The target was a C2 domain-containing protein from Bilateria, possibly a single domain of it.

Target sequence: MGDICFSLRYVPTTGKLTVNILEAKNLKKMDVGGLSDPYVKLSLMLGGKRIKKKKTTIKKCTLNPYYNESFAFEIPFEHIQKVTLIVTVVDYDRIGTSEAIGRVVLGCSAQGAGLRHWSDMLANPRRPIAQWHTLQEMPEKG

Starting nanobody (VHH), numbered sequentially along the chain: QVQLVESGGGLVQAGGSLRLSCAASGSIAGFNFLGWYRQAPGKQRELVAAIVLRDALDYADSVKGRFTLSRDNAKNTVYLQMNSLKPEDTAVYYCNVQNSGEYWGQGTQVTVSS

Predicted structure:
């Protein structure tokens, strides 16, 4: 699927979550077209609903995009244990059909590396914590 | 259900100290997230000190270096030590704890006179 590196920083007393999308590497080529124009979508979820989304710029013709783009979210201390952050790498198709390459799910209810990264962020207030993640398959229809 | 009771508020001269306590009336084992909020008249409630997960601490810039948040698990009590108090610290102080639920105390008044 590929890998993605990003940092997380949370300041409990201001509620500021900062996500810096650094880079991705070894992205899977999608079946059609043979070229990848990846961007990263950030979806903040609360109670099963997307309450905010943000996107990086699109990097053309690469499987190893470099971004170094930062995004801020306002998440009050009373909500930080209840939110989920979904980081999705999307192959932009300028003809009109974009496809997700893979994702990382972060939060207190996440599993594996996503839970560990979120927990490390929480255990280190005000400090950015960077980690590489292996992209996971998109969920199938249930 | 957890009920929280704050105590230790009162009237104090500027430069003085107070220690607030937040005692649970039931079982409080395993706090994951807790904080002290304050609300001054005519202002929004603000978080001034927090413990996240086991023991990671964060303080609002206005109180950093003067306030210390701690807990005593044997007594099921959370403390806010407030030193070098200023008139702008005058507020009702509320304890908040989060586990599977979210619980608030009734508040305790802190008044700092010049």
């Amino acid at each position: 699927m590929g890998d993605i590196c990003f940092s997380l920083r949370y300041v409990p007393t201001t509620g500021k979550l900062t996500v810096n999308i650094l880079e991705a590497k070894n992205l899977k080529k999608m079946d059609v077209g043979g070229l990848s124009d990846p961007y990263v979508k950030l979806s903040l979820m609360l109670g099963g609903k997307r309450i905010k989304k943000k996107k990086t710029t699109i990097k053309k013709c690469t499987l190893n995009p470099y971004y170094n783009e930062s995004f801020a979210f306002e998440i009050p201390f009373e909500h930080i244990q209840k939110v989920t952050l979904i980081v999705t790498v999307v192959d932009y198709d300028r003809i009109g059909t974009s496809e997700a390459i893979g994702r990382v799910v972060l939060g207190c209810s996440a599993q594996g590396a996503g839970l560990r990264h979120w927990s490390d962020m929480l255990a280190n207030p005000r400090r950015p914590i960077a980690q590489w993640h292996t992209l996971q398959e998109m969920p199938e229809k249930g | 259900q957890v009920q929280l009771v704050e105590s230790g508020g009162g009237l104090v001269q500027a430069g003085g100290s107070l220690r607030l306590s937040c005692a649970a009336s039931g079982s409080i084992a395993g706090f994951n997230f807790l904080g002290w909020y304050r609300q001054a008249p005519g202002k929004q409630r603000e978080l001034v000190a927090a413990i996240v997960l086991r023991d990671a601490l964060d303080y609002a810039d206005s109180v950093k270096g003067r306030f210390t948040l701690s807990r005593d698990n044997a007594k099921n009590t959370v403390y806010l030590q407030m030193n070098s108090l200023k008139p702008e610290d005058t507020a009702v102080y509320y304890c908040n704890v989060q586990n599977s639920g979210e619980y608030w105390g009734q508040g305790t008044q802190v008044t700092v006179s010049s």

All structures and binding outcomes described here were computational predictions, and none came from an experiment.

## Candidate 1: position 34

With L to R at position 34 introduced, the binder's predicted affinity for the target fell sharply. L34, in CDR1, had only grazed the target's F77, and the variant could not be placed reliably on the target. This position usually faces a nanobody's core, so burying a charge there may have disturbed the fold. The starting design remained the template, the design to build on and compare against.

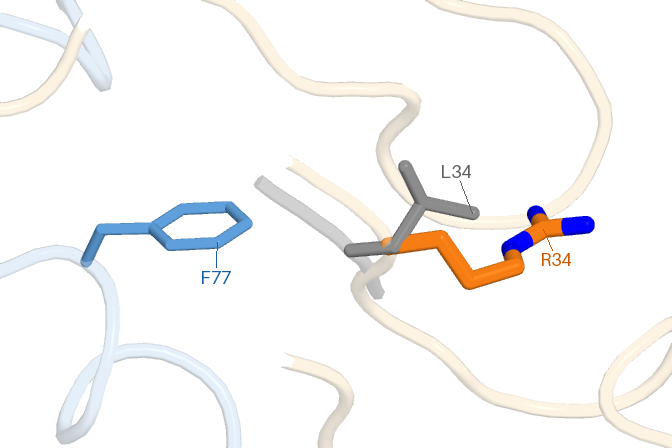
L to R at position 34, overlaid on the template's pose near the target's F77, with the old side chain gray, the new one orange and target residues blue. Here and below, any dashes link polar atoms that lie close in one sampled model; only those that persist from model to model count as bonds in the text.

## Candidate 2: position 33

The predicted outcome of F to H at position 33 for engagement of the target was a large loss. In CDR1, F33 had rested against the target's F77, I80, Q81 and L122, whereas H33 yielded no dependable pose. Histidine keeps a flat ring but is smaller and more polar, which probably suited this mostly hydrophobic patch poorly.

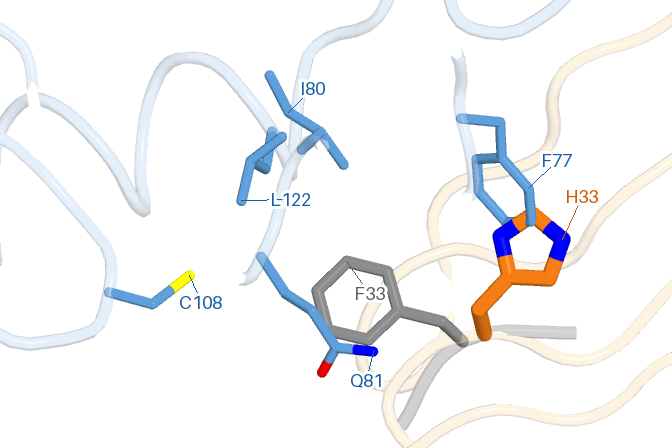
F to H at position 33, overlaid on the template's pose, with the target's F77, I80, Q81 and L122.

## Candidate 3: position 98

For the variant with Q to T at position 98, predicted affinity decreased greatly. Q98, in CDR3, had formed a hydrogen bond with the target's Q81, and the variant's binding geometry was uncertain. Threonine can also form hydrogen bonds, but its short side chain probably could not span the same distance.

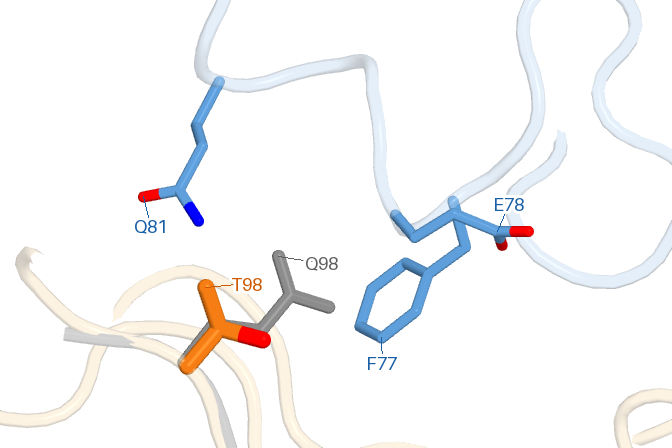
Q to T at position 98, overlaid on the template's pose, with the target's F77, E78 and Q81.

## Candidate 4: position 58

With D to Y at position 58 introduced, modelled affinity dropped steeply. D58, in CDR2, had nestled among the target's P12, T13, P125 and R126, making hydrogen bonds to the backbone and side chain of T13 and a salt bridge to R126. No credible complex emerged with tyrosine, whose bulky, neutral ring was unlikely to reproduce that network.

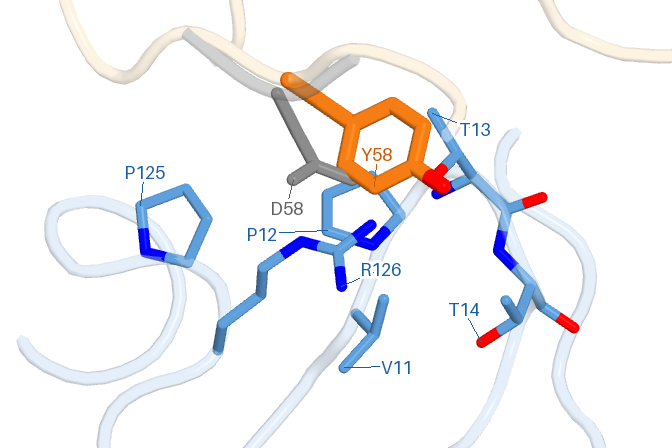
D to Y at position 58, overlaid on the template's pose, with the target's P12, T13, P125 and R126.

## Candidate 5: position 58

The computed outcome of D to E at position 58 was a severe loss of engagement. Glutamate preserved the charge that had paired with the target's R126, yet gave no trustworthy pose. Its extra methylene may have pushed the carboxylate beyond the spot from which aspartate reached both R126 and T13. Even a conservative replacement can upset a precise polar contact.

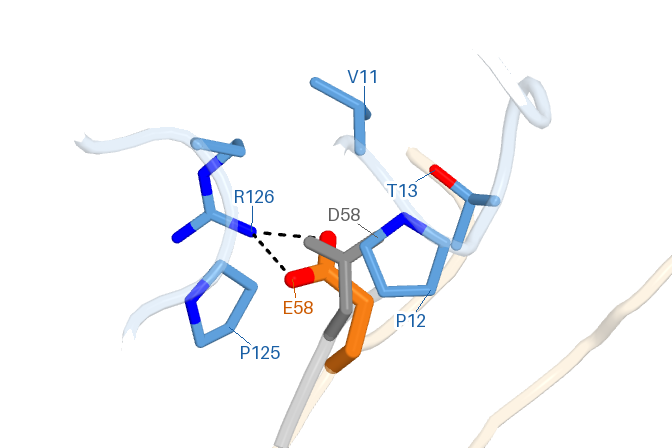
D to E at position 58, with the target's P12, T13, P125 and R126.

## Candidate 6: position 34

For the variant with L to F at position 34, predicted affinity increased. Both side chains made only marginal contact with the target's F77, so the contacts did not explain the gain. Unlike arginine, phenylalanine kept the position hydrophobic, and it may have filled the core better beside the binder's F33. This candidate became the template.

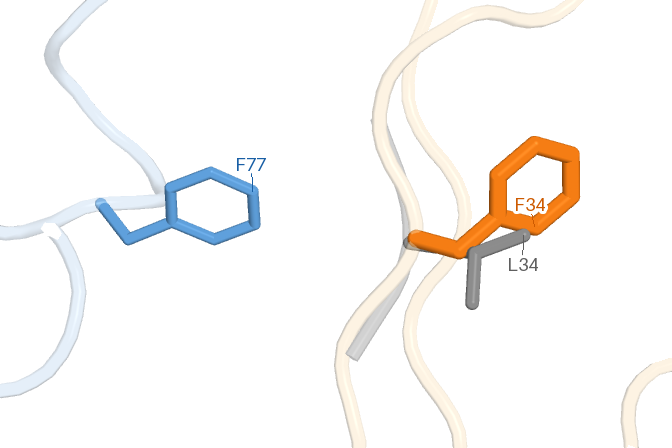
L to F at position 34, with the target's F77.

## Candidate 7: position 99

With N to S at position 99 introduced, predicted affinity held about steady. Before and after, this CDR3 residue just brushed the target's Q81. Exchanging one small polar side chain for another at the edge of the interface apparently mattered little, and the template kept N99.

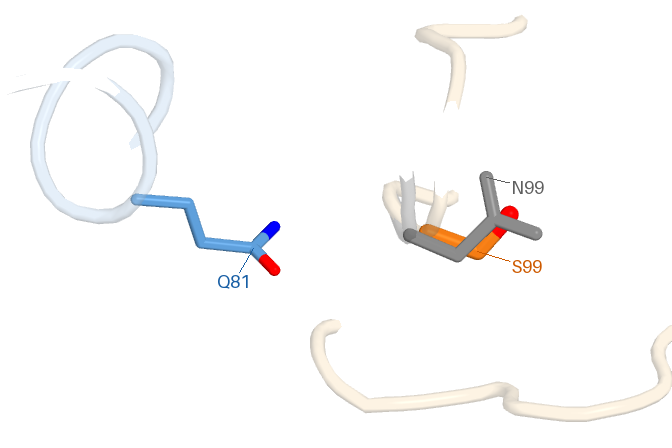
N to S at position 99, with the target's Q81.

## Candidate 8: position 52

The predicted outcome of V to I at position 52 was a large loss of engagement. Both residues sat in CDR2 against the target's P12, F77 and L122, so no missing contact accounted for it. Isoleucine adds a carbon while keeping valine's branch next to the backbone, and that shape may have fitted awkwardly.

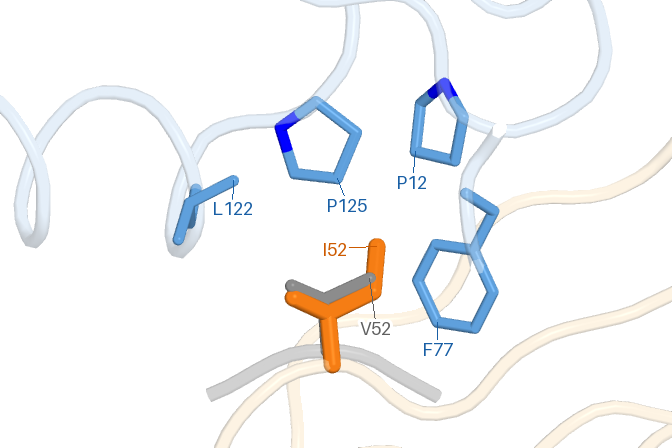
V to I at position 52, with the target's P12, F77, L122 and P125.

## Candidate 9: position 51

For the variant with I to M at position 51, computed affinity increased. This CDR2 residue had almost no contact with the target's F77 in either form, leaving the gain without a direct explanation. Flexible methionine may have settled better within the binder and helped position the loop. The new template carried F34 and M51.

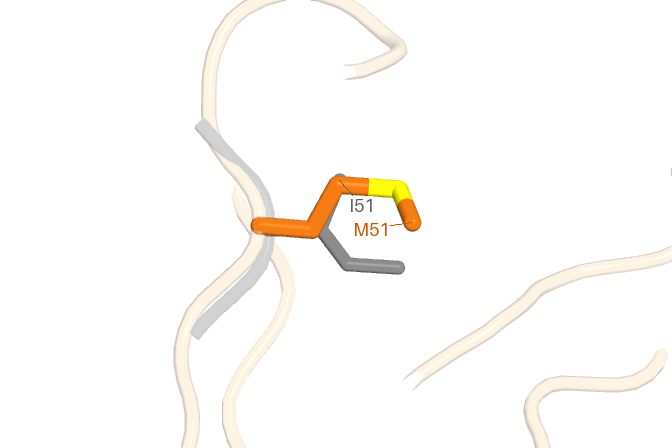
I to M at position 51, with no target residue near enough to be drawn.

## Candidate 10: position 56

With A to S at position 56 introduced, predicted affinity fell. A56, in CDR2, had lain against the target's A123 and P125. Serine retained both contacts and added a hydrogen bond to the A123 backbone. A hydroxyl must shed water to enter an interface, and against these nonpolar side chains the new bond may not have repaid that cost. The template kept A56.

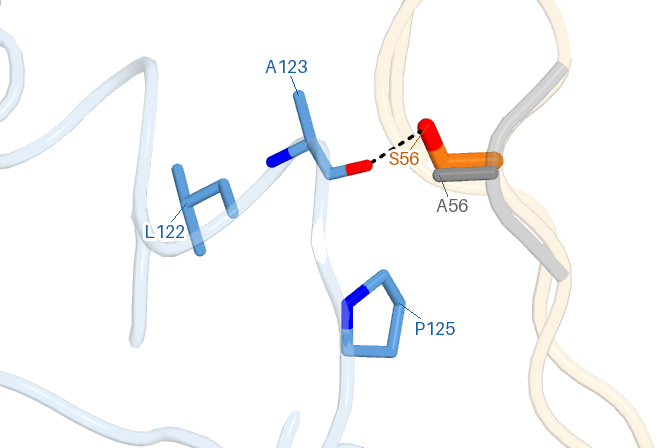
A to S at position 56, with the target's L122, A123 and P125.

## Candidate 11: position 102

The modelled outcome of E to W at position 102 was a major loss of engagement. In the template, E102 of CDR3 had formed a salt bridge with the target's K82, while the variant had no well-defined placement. Tryptophan removed the charge and added considerable bulk, and either could have been responsible.

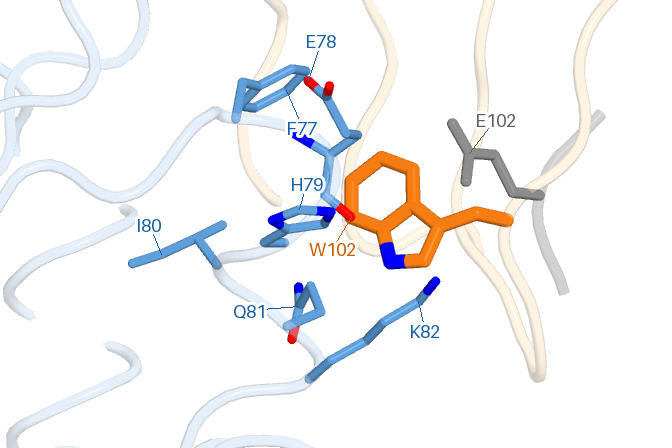
E to W at position 102, with the target's E78, Q81 and K82 among the residues drawn.

## Candidate 12: position 58

For the variant with D to E at position 58, now made alongside F34 and M51, predicted affinity again decreased greatly. D58 had still bonded to the target's T13 and R126, and glutamate again left the pose unresolved. The replacements elsewhere had apparently made no allowance for a longer acid.

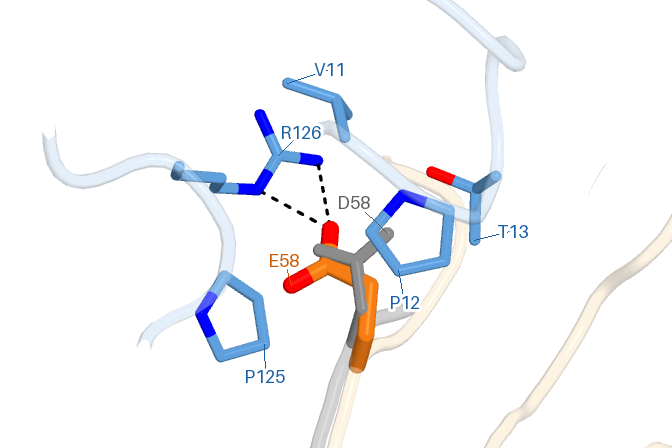
D to E at position 58, with the target's V11, P12, T13, P125 and R126.

## Candidate 13: position 35

With G to Q at position 35 introduced, computed affinity fell sharply. G35, in CDR1, had made only glancing contact with the target's F77, and no convincing complex was obtained with glutamine. Glycine has no side chain, so its contribution may have been the room it left for that target ring. A residue with little contact is not necessarily free to change.

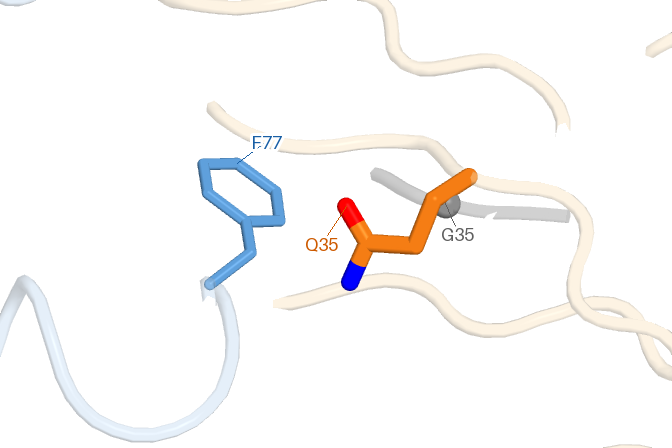
G to Q at position 35, with the target's F77.

## Candidate 14: position 52

The predicted outcome of V to L at position 52 was improved engagement. In this template V52 had touched the target's F77 and L122, and leucine reached P12 as well. Leucine is the same size as isoleucine but branches farther from the backbone, which suggested that shape mattered here, although the two were tested on different templates.

Other contacts shifted too. The binder's R54 gained a salt bridge with the target's D120 and contact with A123, and the binder's K64 was no longer close to the like charge of the target's R126. Meanwhile, the binder's F33 and D58 lost their packing against the target's I80 and T13, respectively. The benefit could not be assigned to any single contact. L52 joined F34 and M51 in the template.

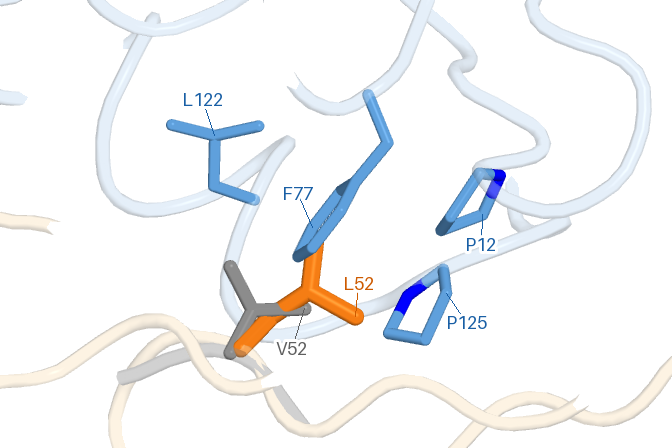
V to L at position 52, with the target's P12, F77, L122 and P125.

## Candidate 15: position 58

For the variant with D to Y at position 58, made on the L52 template, predicted affinity decreased steeply. D58 had retained its hydrogen bonds to the target's T13 and its salt bridge to R126, and tyrosine once more gave no reliable pose. The apparent need for a short acid had persisted through the nearby rearrangement.

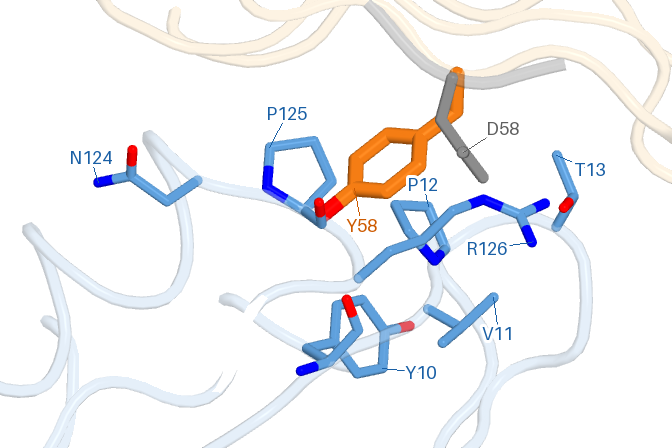
D to Y at position 58, overlaid on the template's pose, with the target's P12, T13, P125 and R126.

## Candidate 16: position 54

With R to K at position 54 introduced, modelled affinity stayed about level. In CDR2, lysine kept arginine's contact with the target's A123 but lost the salt bridge to D120, and the binder's K64 again lay near the target's R126. The bridge therefore seemed to contribute little, as is common for ion pairs exposed to water. The template kept R54.

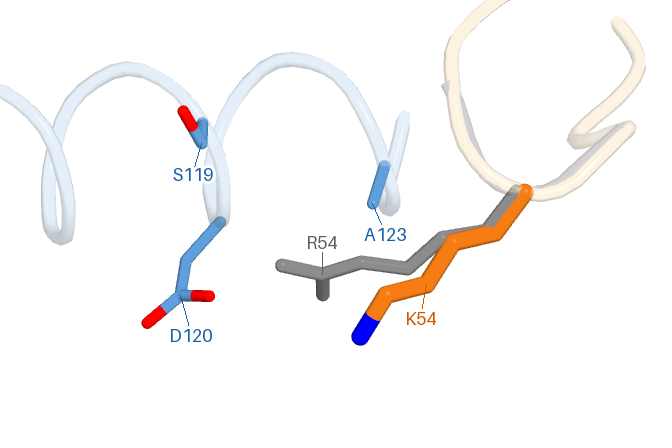
R to K at position 54, with the target's S119, D120 and A123.

## Candidate 17: position 52

The computed outcome of L to M at position 52 was essentially no change in engagement. Methionine kept leucine's contacts with the target's P12, F77 and L122 and extended to Y10 and P125, while the binder's A50 also reached P12. Like leucine, it has no branch next to the backbone, but the cost of ordering its flexible chain may have offset the wider contact. L52 was retained.

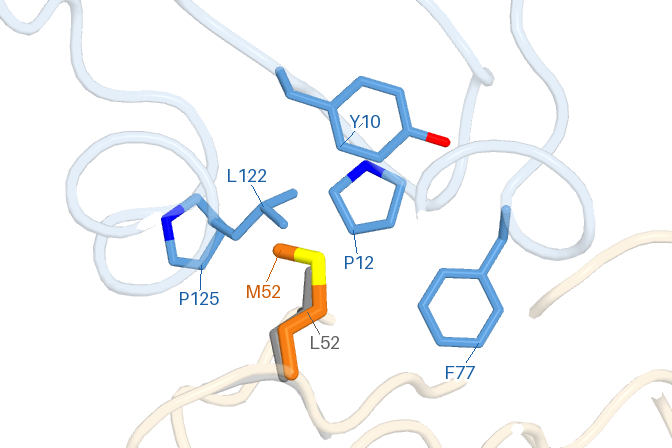
L to M at position 52, with the target's Y10, P12, F77, L122 and P125.

## Candidate 18: position 54

For the variant with R to L at position 54, predicted affinity was roughly maintained. Leucine still touched the target's A123 but could not pair with D120, and the binder's K64 again approached the target's R126. Together with the lysine result, this suggested that position 54 did not need a positive charge. The template was unchanged.

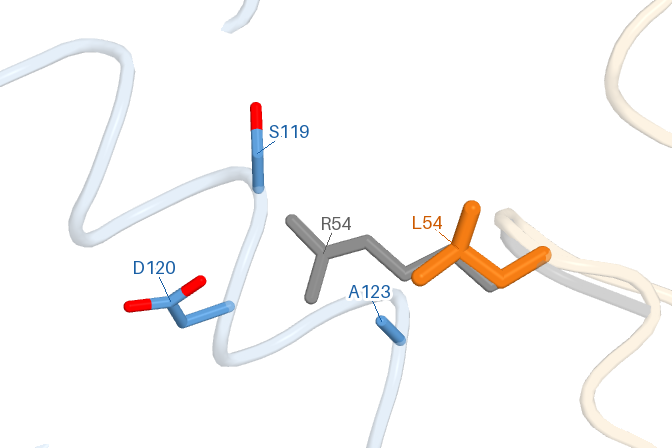
R to L at position 54, with the target's S119, D120 and A123.

## The final design and the target's preferences

The best design was candidate 14, which combined L to F at position 34, I to M at position 51 and V to L at position 52. Its predicted binding was far better than the starting design's, and its interface was modelled with moderate confidence.

Final sequence: QVQLVESGGGLVQAGGSLRLSCAASGSIAGFNFFGWYRQAPGKQRELVAAMLLRDALDYADSVKGRFTLSRDNAKNTVYLQMNSLKPEDTAVYYCNVQNSGEYWGQGTQVTVSS

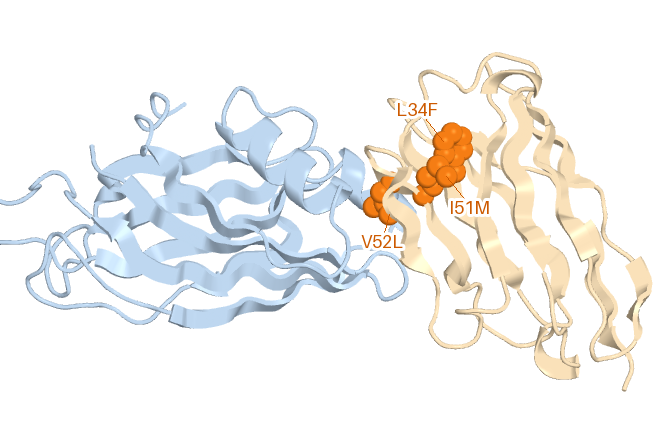
The whole final complex, with the target pale blue, the binder pale orange and side chains that differ from the start as orange spheres.

The predictions favored a hydrophobic surface around the target's F77, L122 and P12, supplied by the binder's F33 and by leucine or methionine at position 52. The binder's L47, A50 and L53 contributed to that surface but were never varied. Small residues were preferred at G35 and A56, and the hydrophobic F34 and M51 seemed to help indirectly.

Among polar contacts, the predictions favored the binder's short, acidic D58 against the target's T13 and R126, the longer amide of Q98 against Q81, and acidic E102 against K82. The final model also linked the binder's Y37 and R45 to the target's E78, although neither was varied. Binder positions 54 and 99 tolerated the replacements tried.

The predictions argued against a longer or aromatic side chain at binder position 58, a shorter one at 98, isoleucine at 52 and tryptophan at 102. They also disfavored the polar or charged replacements tried at 33, 34, 35 and 56, even where one added a hydrogen bond.